# Designing an antibody Fv against Q10081

The target is UniProt protein Q10081: MSNLEFVYKYFNSLDVKELYDIYLLRTNVFVVEQKCAYPEVDEIDLKCGHLMLRNANGKLVAYARLIPEQQQTVRIGRVVVDPDERKNGYGRKLMLQALETSKQEFSSSKTFVLSSQEYAQPLYRSVGFKKCSDAYLEDGIPHVEMRLEL

The starting Fv, with heavy and light chains each numbered sequentially: VH: QVQLVQSGAEVKKPGSSVKVSCKASGYTFTDYYMHWVRQAPGQGLEWIGEIDPSDSYTDYNQKFKGRATITADKSTSTAYMELSSLRSEDTAVYYCAREWEDTYMVPFDYWGQGTLVTVSS VL: QIQLTQSPSSLSASVGDRVTITCSASQSISYMYWYQQKPGKAPKAWIYGASSLESGVPSRFSGSGSGTDYTLTISSLQPEDFATYYCQQYSSYPLTFGGGTKVEIK

Predicted structure:
Amino acid sequence: MSNLEFVYKYFNSLDVKELYDIYLLRTNVFVVEQKCAYPEVDEIDLKCGHLMLRNANGKLVAYARLIPEQQQTVRIGRVVVDPDERKNGYGRKLMLQALETSKQEFSSSKTFVLSSQEYAQPLYRSVGFKKCSDAYLEDGIPHVEMRLEL
Amino acid sequence: QVQLVQSGAEVKKPGSSVKVSCKASGYTFTDYYMHWVRQAPGQGLEWIGEIDPSDSYTDYNQKFKGRATITADKSTSTAYMELSSLRSEDTAVYYCAREWEDTYMVPFDYWGQGTLVTVSS
Amino acid sequence: QIQLTQSPSSLSASVGDRVTITCSASQSISYMYWYQQKPGKAPKAWIYGASSLESGVPSRFSGSGSGTDYTLTISSLQPEDFATYYCQQYSSYPLTFGGGTKVEIK
């Protein structure tokens, strides 16, 4: 039996500790580790679903946000794994669950999209995403759009 | 036990072509990109290009575009790199390397043993 | 394309010495990757995500850095650490490697 638990909530259903854990994880990786000087917390957080992966000790080990968009599309963003929990396959597990949760929560969804830094493409390829744009700069860092169609 | 086994060493004349093979085993061949990297004697590593074996999408270092052709055969789990119009400076060990699928990982987790291609007149 | 400049190109050191290898990128990158290559062998994945050690890599190795400047450090050099070390980036295509640093034991 797995010691892992997925928790999915819209913003207004998050408790204070969940919100704290999410922002601690996101800022430690995207701002502190990656040195990306851009607004990490944005208004999209208020209007999207939050997918959390917790271990048996209750630690938040991986996170993603699910953003419904036009044309039966869900955007997956802020994909992150706790630095001390890498090498456990949590990134792939998180992405597979993000797809399943999106199908359940946004029943008309047919298209999944994300904006990936180049180095992160292998993770998204492993769950069926394909590059669908040339590289573009997002906060000064090269990204590509990736897409998965059902 | 991921394994990448490459074809044997080749000696070629300038102006000819070489096609190096890389047979993959121990994993699902079409789930991972394959890359080709070369190393001239006593020198560093140089990326040639990549292929997605599932749909044959390729991308090349501009330096080799027009001379390098990367292909994959799903039925034999084998990737190929062909380099045409060979010159003496193409003498190198040619490696295939598998792309790793996890966030933050070393992108090339398994490498073939290398294939020495010698171009001499 | 992103140029990676490794320094030094070669070095000789004694067993037990602290060794530091640098890799400088021509523009900011998110993560640096490192490979170890022994003579006549293919490169091996060594350090990923700038600072994480691959399985089986001794704890005397460490990686650090961010932005454009990255280092690989061997805290107490051992005879089996004789090799060439390469840095690599995957922040922009074409993928590029540093020129390598050859480490020789005195």

All structures and binding outcomes here are computed predictions, untested by experiment.

## Around target R125 and K130

Variant 1 changes heavy W to I at position 100 and light Y to F at position 90. Heavy W100 grazes target P122; light Y90 contacts target E118, Y119 and P122 and hydrogen-bonds to R125. Is the predicted binding stronger or weaker than the start's?

Result: Neither; it is equivalent, so the start remains the running best. Light F90 loses P122 and the R125 bond but keeps its backbone bond to Y119, suggesting the hydroxyl is dispensable.

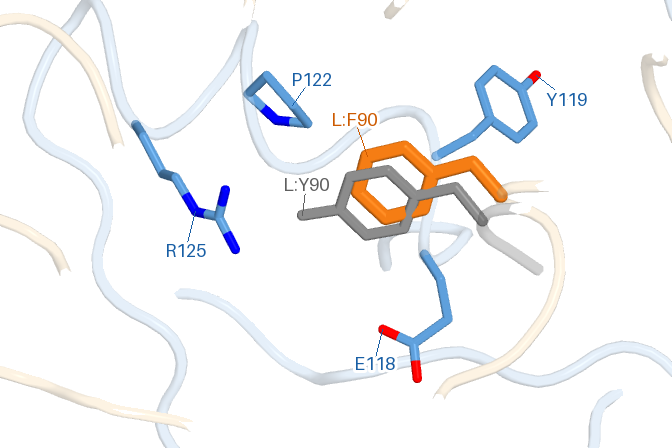
Light Y to F at position 90 near E118, Y119, P122 and R125, with the old side chain gray, the new orange and target residues blue. Dashes in these pictures mark polar contacts in a single prediction; some don't hold up in repeat predictions, and the text doesn't count them.

Variant 2 changes heavy E to A at position 50, which brushes target R125, and heavy M to E at position 105, which lacks steady contact. Is it predicted to attach better?

Result: No, less well. Heavy E105 reaches target R86 and K87, but salt bridges rearrange elsewhere, and heavy E99 and E101 lose theirs. Those losses may outweigh the gains.

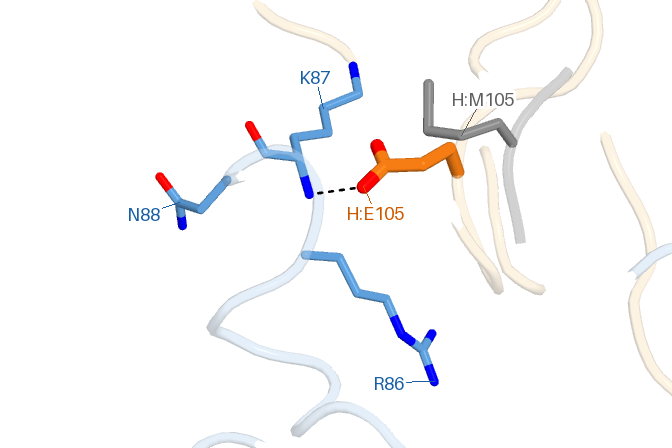
Heavy M to E at position 105 near target R86, K87 and N88.

Variant 3 changes heavy S to Y at position 54, which grazes target K130. Could this weaken the modelled interaction?

Result: Unlikely; it should stay similar. The ring also only grazes K130, so its bulk apparently adds little.

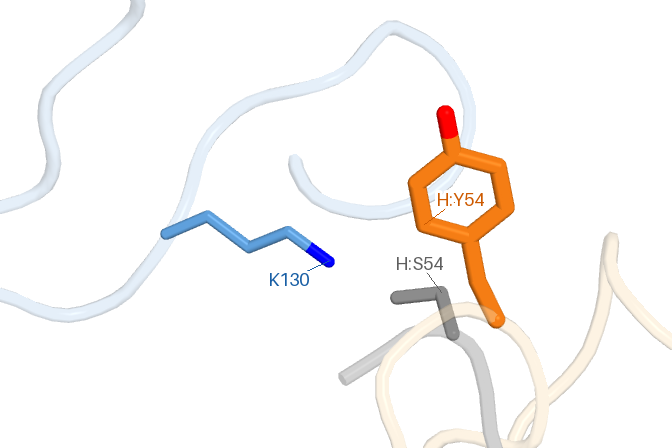
Heavy S to Y at position 54 near target K130.

## Heavy CDR3 and its surroundings

Variant 4 changes heavy E to A at position 50, beside target R125, and heavy Y to W at position 104, which rests against target R86. Where does its predicted binding stand against the running best?

Result: Ahead, and both changes carry forward. The pose shifts, and heavy W104 settles against target V79, Y119, A120, L123 and Y124, while heavy A50 makes no steady contact. Covering this hydrophobic patch plausibly helps, though neither change is tested alone.

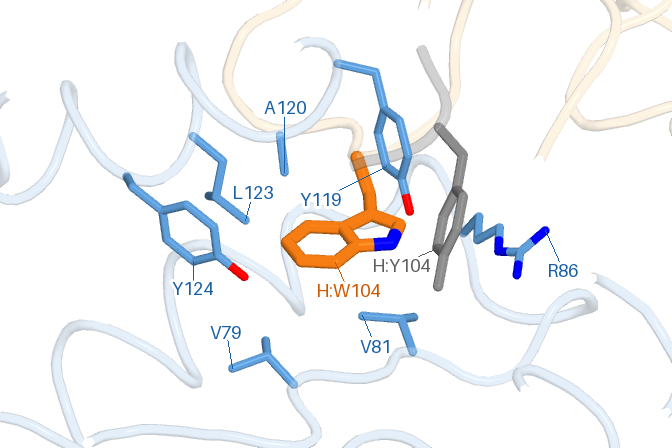
Heavy Y to W at position 104 near target V79, R86, Y119, L123 and Y124.

Variant 5 changes heavy W to Y at position 104, on that patch, and heavy P to Y at position 107, which has no steady partner. Should we expect a stronger binder or a weaker one?

Result: A weaker one. Heavy Y104 meets target F30, Q117, Y119 and the V79 backbone, and heavy Y107 bonds to K87. Leaving A120, L123 and Y124 may be costly, but either change could be responsible.

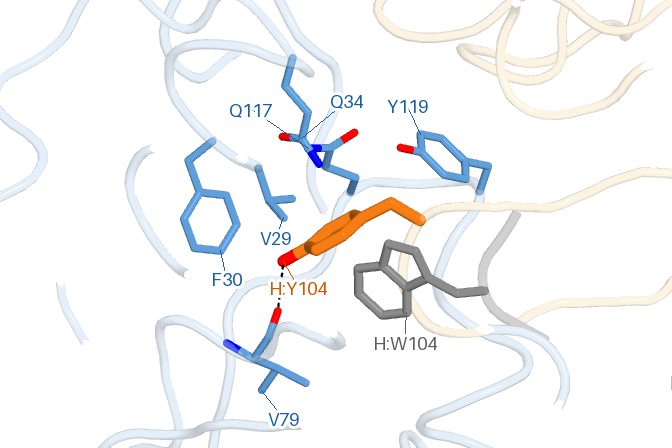
Heavy W to Y at position 104 near target F30, V79, Q117 and Y119, with the old binder laid onto the new pose.

Variant 6 changes heavy A to E at position 50, D to E at 102, T to L at 103 and W to Y at 104, plus light S to T at 91. Beforehand, heavy A50 lacks a partner, D102 touches target R92, T103 touches target K87 and W104 covers the patch; light S91 skims target Q117, E118 and P142. Is it predicted to attach better?

Result: Yes, and it becomes the running best. In a shifted pose, heavy L103 covers target A120 and L123, while heavy Y104 meets V81, R86 and Y119. Heavy E102 bonds to the G89 backbone, heavy E50 pairs with R125, and light T91 touches P142. Leucine may take over part of tryptophan's job, though no change is isolated.

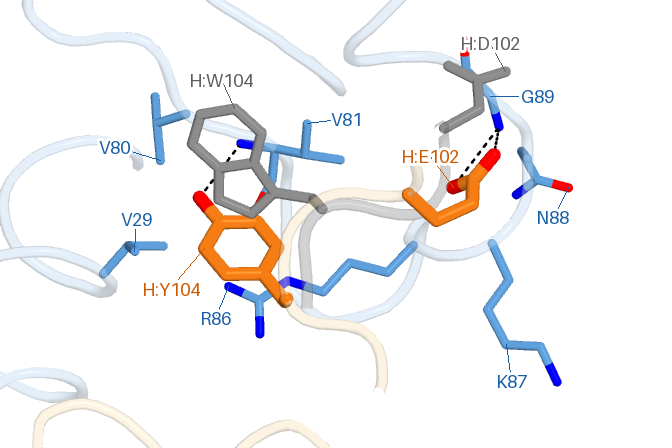
Heavy W to Y at position 104 and D to E at 102 near target V81, R86, K87 and G89.

## Along the target helix from E118 to S126

Variant 7 changes heavy Y to W at position 33, which lies against target R125, and heavy E to Y at position 101, against target S126. Could this weaken predicted binding?

Result: Unlikely; it should stay similar. Heavy W33 adds target P122, and heavy Y101 adds R92, P122 and L123. Bonds lost at target K130 may offset this packing.

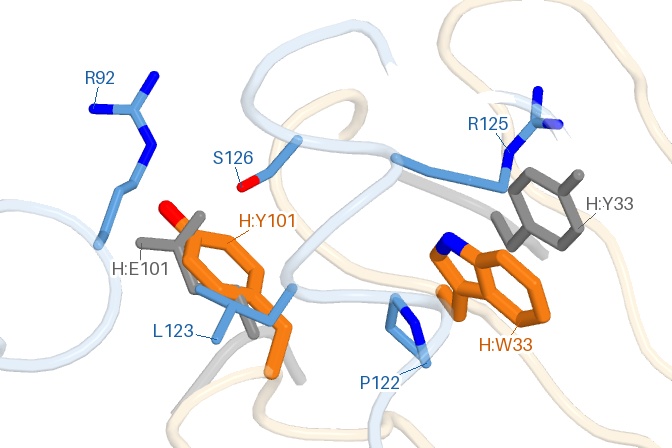
Heavy E to Y at position 101 and Y to W at 33 near target R92, P122, R125 and S126.

Variant 8 changes heavy W to G at position 100, heavy E to Y at 101 and light S to T at 30. The tryptophan grazes target P122, the glutamate touches S126, and the serine contacts Q117 and Y119. Where does its predicted binding stand?

Result: Ahead, making it the running best. Heavy Y101 spans target R92, P122 and S126, light T30 adds Q34, and heavy Y33 gains a bond to R125. Since heavy Y101 brings no net gain in variant 7, its companions may matter; glycine might let the loop settle.

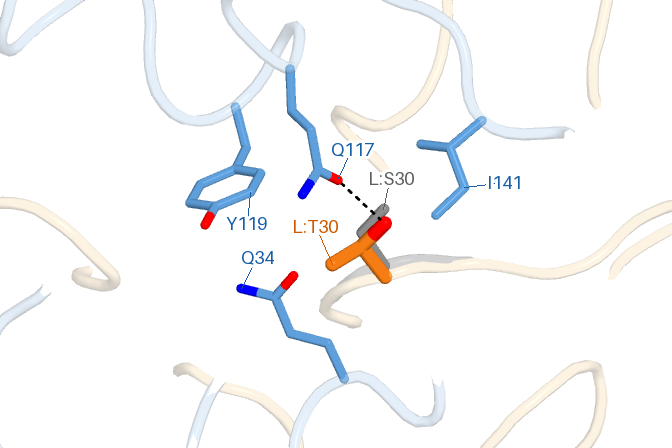
Light S to T at position 30 near target Q34, Q117 and Y119.

Variant 9 changes heavy Y to W at position 33, now hydrogen-bonded to target R125, and heavy Y to S at position 57, which brushes target K131. Is the modelled binding stronger or weaker?

Result: Neither. Heavy W33 lies against R125 without the bond, and heavy S57 has no steady contact. Packing alone may suffice at position 33.

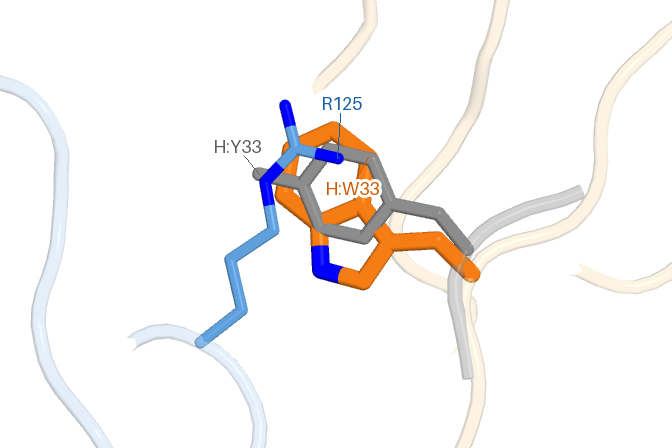
Heavy Y to W at position 33 near target R125.

Variant 10 changes light Y to W at position 33, which skims target Y119, and light Y to M at position 90, which contacts target E118, Y119, P122 and R125. Should we expect better attachment?

Result: No, about as before. Both new residues lean on Y119, and the backbone bond survives, but several bonds to R125 disappear. Added packing perhaps balances the polar losses.

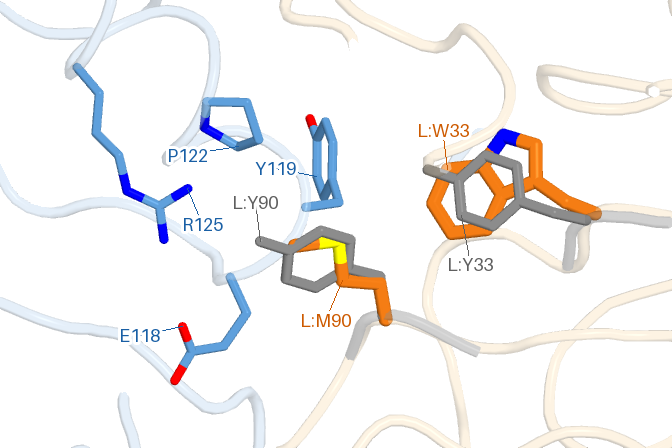
Light Y to M at position 90 and Y to W at 33 near target E118, Y119, P122 and R125.

## The heavy CDR3 tip and neighbouring loops

Variant 11 changes heavy M to D at position 105, which now rests on target R86 and K87. Could this weaken the modelled interaction?

Result: Unlikely; it should stay similar. Aspartate forms a salt bridge with K87 but gives up R86. The cost of stripping water from charges may cancel their attraction.

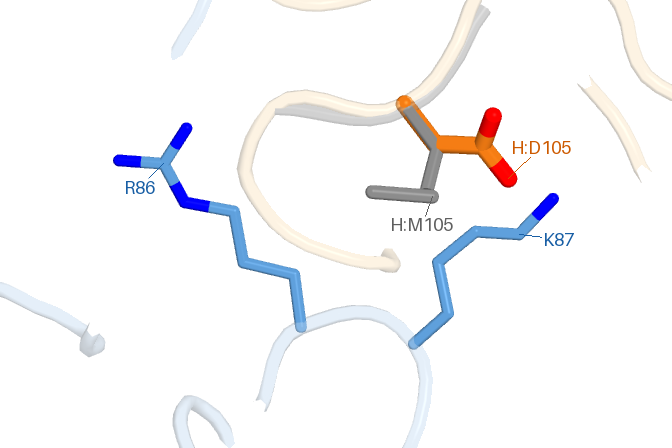
Heavy M to D at position 105 near target R86 and K87.

Variant 12 changes heavy Y to W at position 33, bonded to target R125, and heavy V to T at position 106, which lacks steady contact. Where does it stand in predicted binding?

Result: Level with the running best. Heavy W33 again keeps the packing without the bond, and heavy T106 finds no partner, which probably explains the indifference.

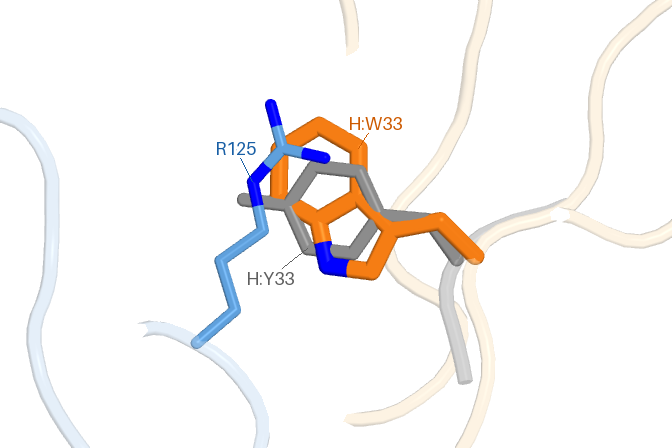
Heavy Y to W at position 33 beside target R125.

Variant 13 changes heavy L to F at position 103, which sits on target A120 and L123. Do we expect a stronger binder or a weaker one?

Result: A slightly stronger one, and it becomes the running best. Phenylalanine keeps both contacts and adds target V79, V81 and G91. This change stands alone, and the larger ring likely fills the hydrophobic patch more fully.

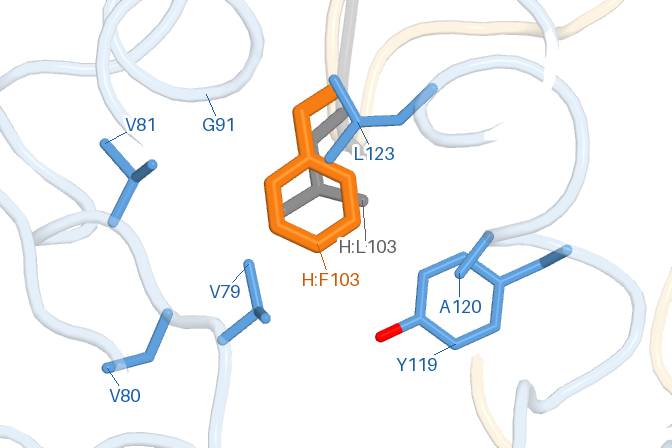
Heavy L to F at position 103 near target V79, V81, G91, A120 and L123.

Variant 14 changes heavy Y to W at position 33, still bonded to target R125, and light S to Y at position 28, which has no steady partner. Is it predicted to attach better?

Result: No, about as before. Light Y28 reaches target Q34, C36 and I141, while heavy W33 lacks the R125 bond and heavy D52 loses its bridge to K130. Gains and losses may cancel.

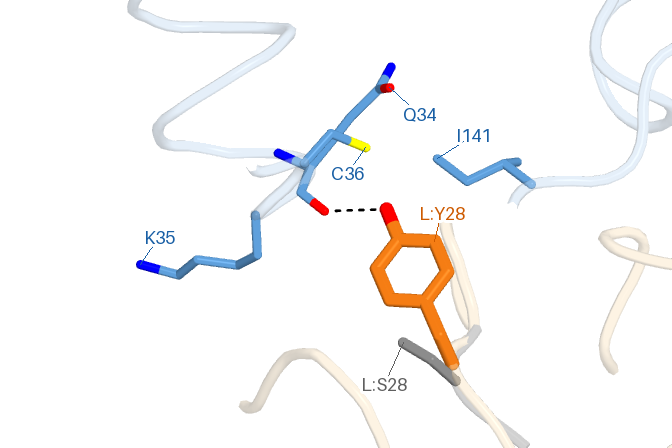
Light S to Y at position 28 near target Q34, C36 and I141.

Variant 15 repeats heavy M to D at position 105, where methionine now touches only target K87. Could it weaken predicted binding this time?

Result: Unlikely; it should stay similar. Heavy D105 and light E54 both form salt bridges with K87, while light L53 loses its backbone bond there. Extra charge pairing again seems to buy little.

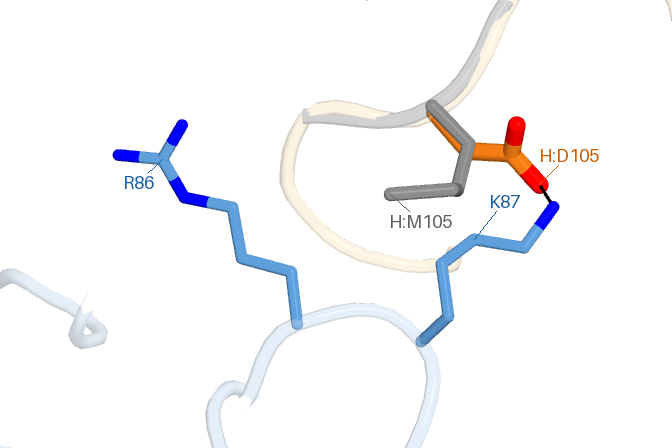
Heavy M to D at position 105 beside target R86 and K87.

Variant 16 changes heavy Y to T at position 101, E to K at 102 and F to W at 103. The tyrosine contacts target R92, P122 and S126, the glutamate K87 and G89, and the phenylalanine the hydrophobic patch. Where does predicted binding stand?

Result: Far behind the running best. Heavy K102 sits near the similarly charged target R92, and heavy W103 leaves the patch for the R86 to G89 loop. Heavy T101 keeps P122 and bonds to the L123 backbone. Repulsion and lost hydrophobic packing are plausible causes, but cannot be separated.

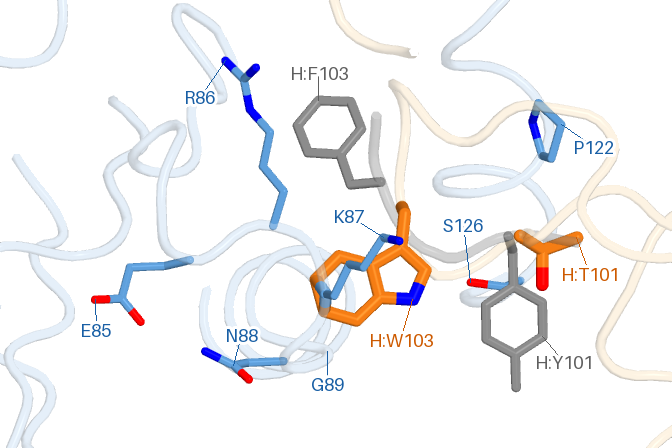
Heavy F to W at position 103 and Y to T at 101 near target R86, K87, G89 and P122.

Variant 17 changes only heavy V to T at position 106, which has no steady target contact. Is the predicted binding stronger or weaker?

Result: Neither. Threonine finds no partner either, so the swap probably matters little.

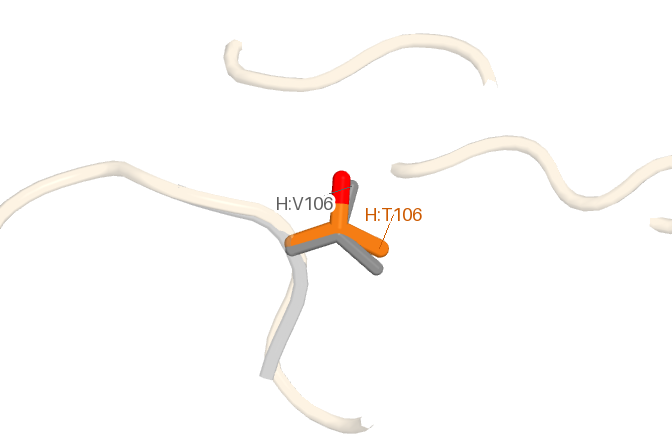
Heavy V to T at position 106, with no target residue close enough to draw.

## The whole interface

The best design is variant 13, predicted to bind far better than the start, with a confidently modelled interface. It differs by heavy G100, Y101, E102 and F103 and light T30 and T91.

Its sequence: VH: QVQLVQSGAEVKKPGSSVKVSCKASGYTFTDYYMHWVRQAPGQGLEWIGEIDPSDSYTDYNQKFKGRATITADKSTSTAYMELSSLRSEDTAVYYCAREGYEFYMVPFDYWGQGTLVTVSS VL: QIQLTQSPSSLSASVGDRVTITCSASQSITYMYWYQQKPGKAPKAWIYGASSLESGVPSRFSGSGSGTDYTLTISSLQPEDFATYYCQQYTSYPLTFGGGTKVEIK

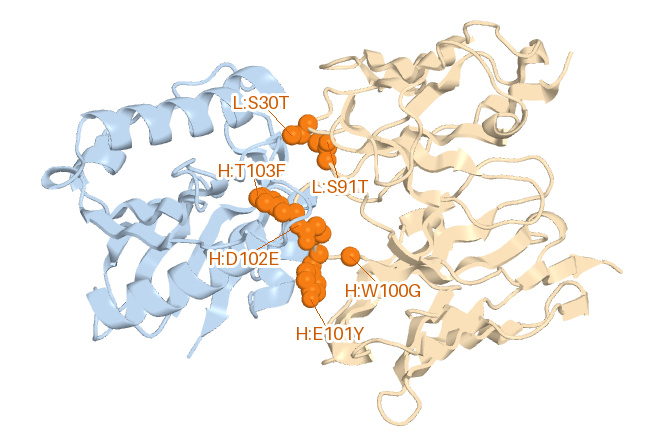
The final complex, with the target pale blue, the binder pale orange and side chains that differ from the start as orange spheres.

The predictions favor a hydrophobic side chain on the target patch around V79, V81, A120 and L123, best supplied here by heavy F103. Beside it, heavy Y104 and E102 hydrogen-bond to the target backbone and aromatic heavy Y101 lies across R92, P122 and S126, though their individual contributions are unresolved.

Around that core, the favored design pairs acidic heavy D52 and D55 with target K130, and heavy E99 with R125, which heavy Y33 and light Y93 also hydrogen-bond. Light T30, Y31 and Y90 surround target Y119.

The predictions argue against combining a positive charge near target R92 with a heavy 103 side chain that leaves the patch. They show no net reward for larger rings at heavy 33, heavy 54 or light 28, or for an acid at heavy 105: new contacts alone do not ensure stronger predicted binding.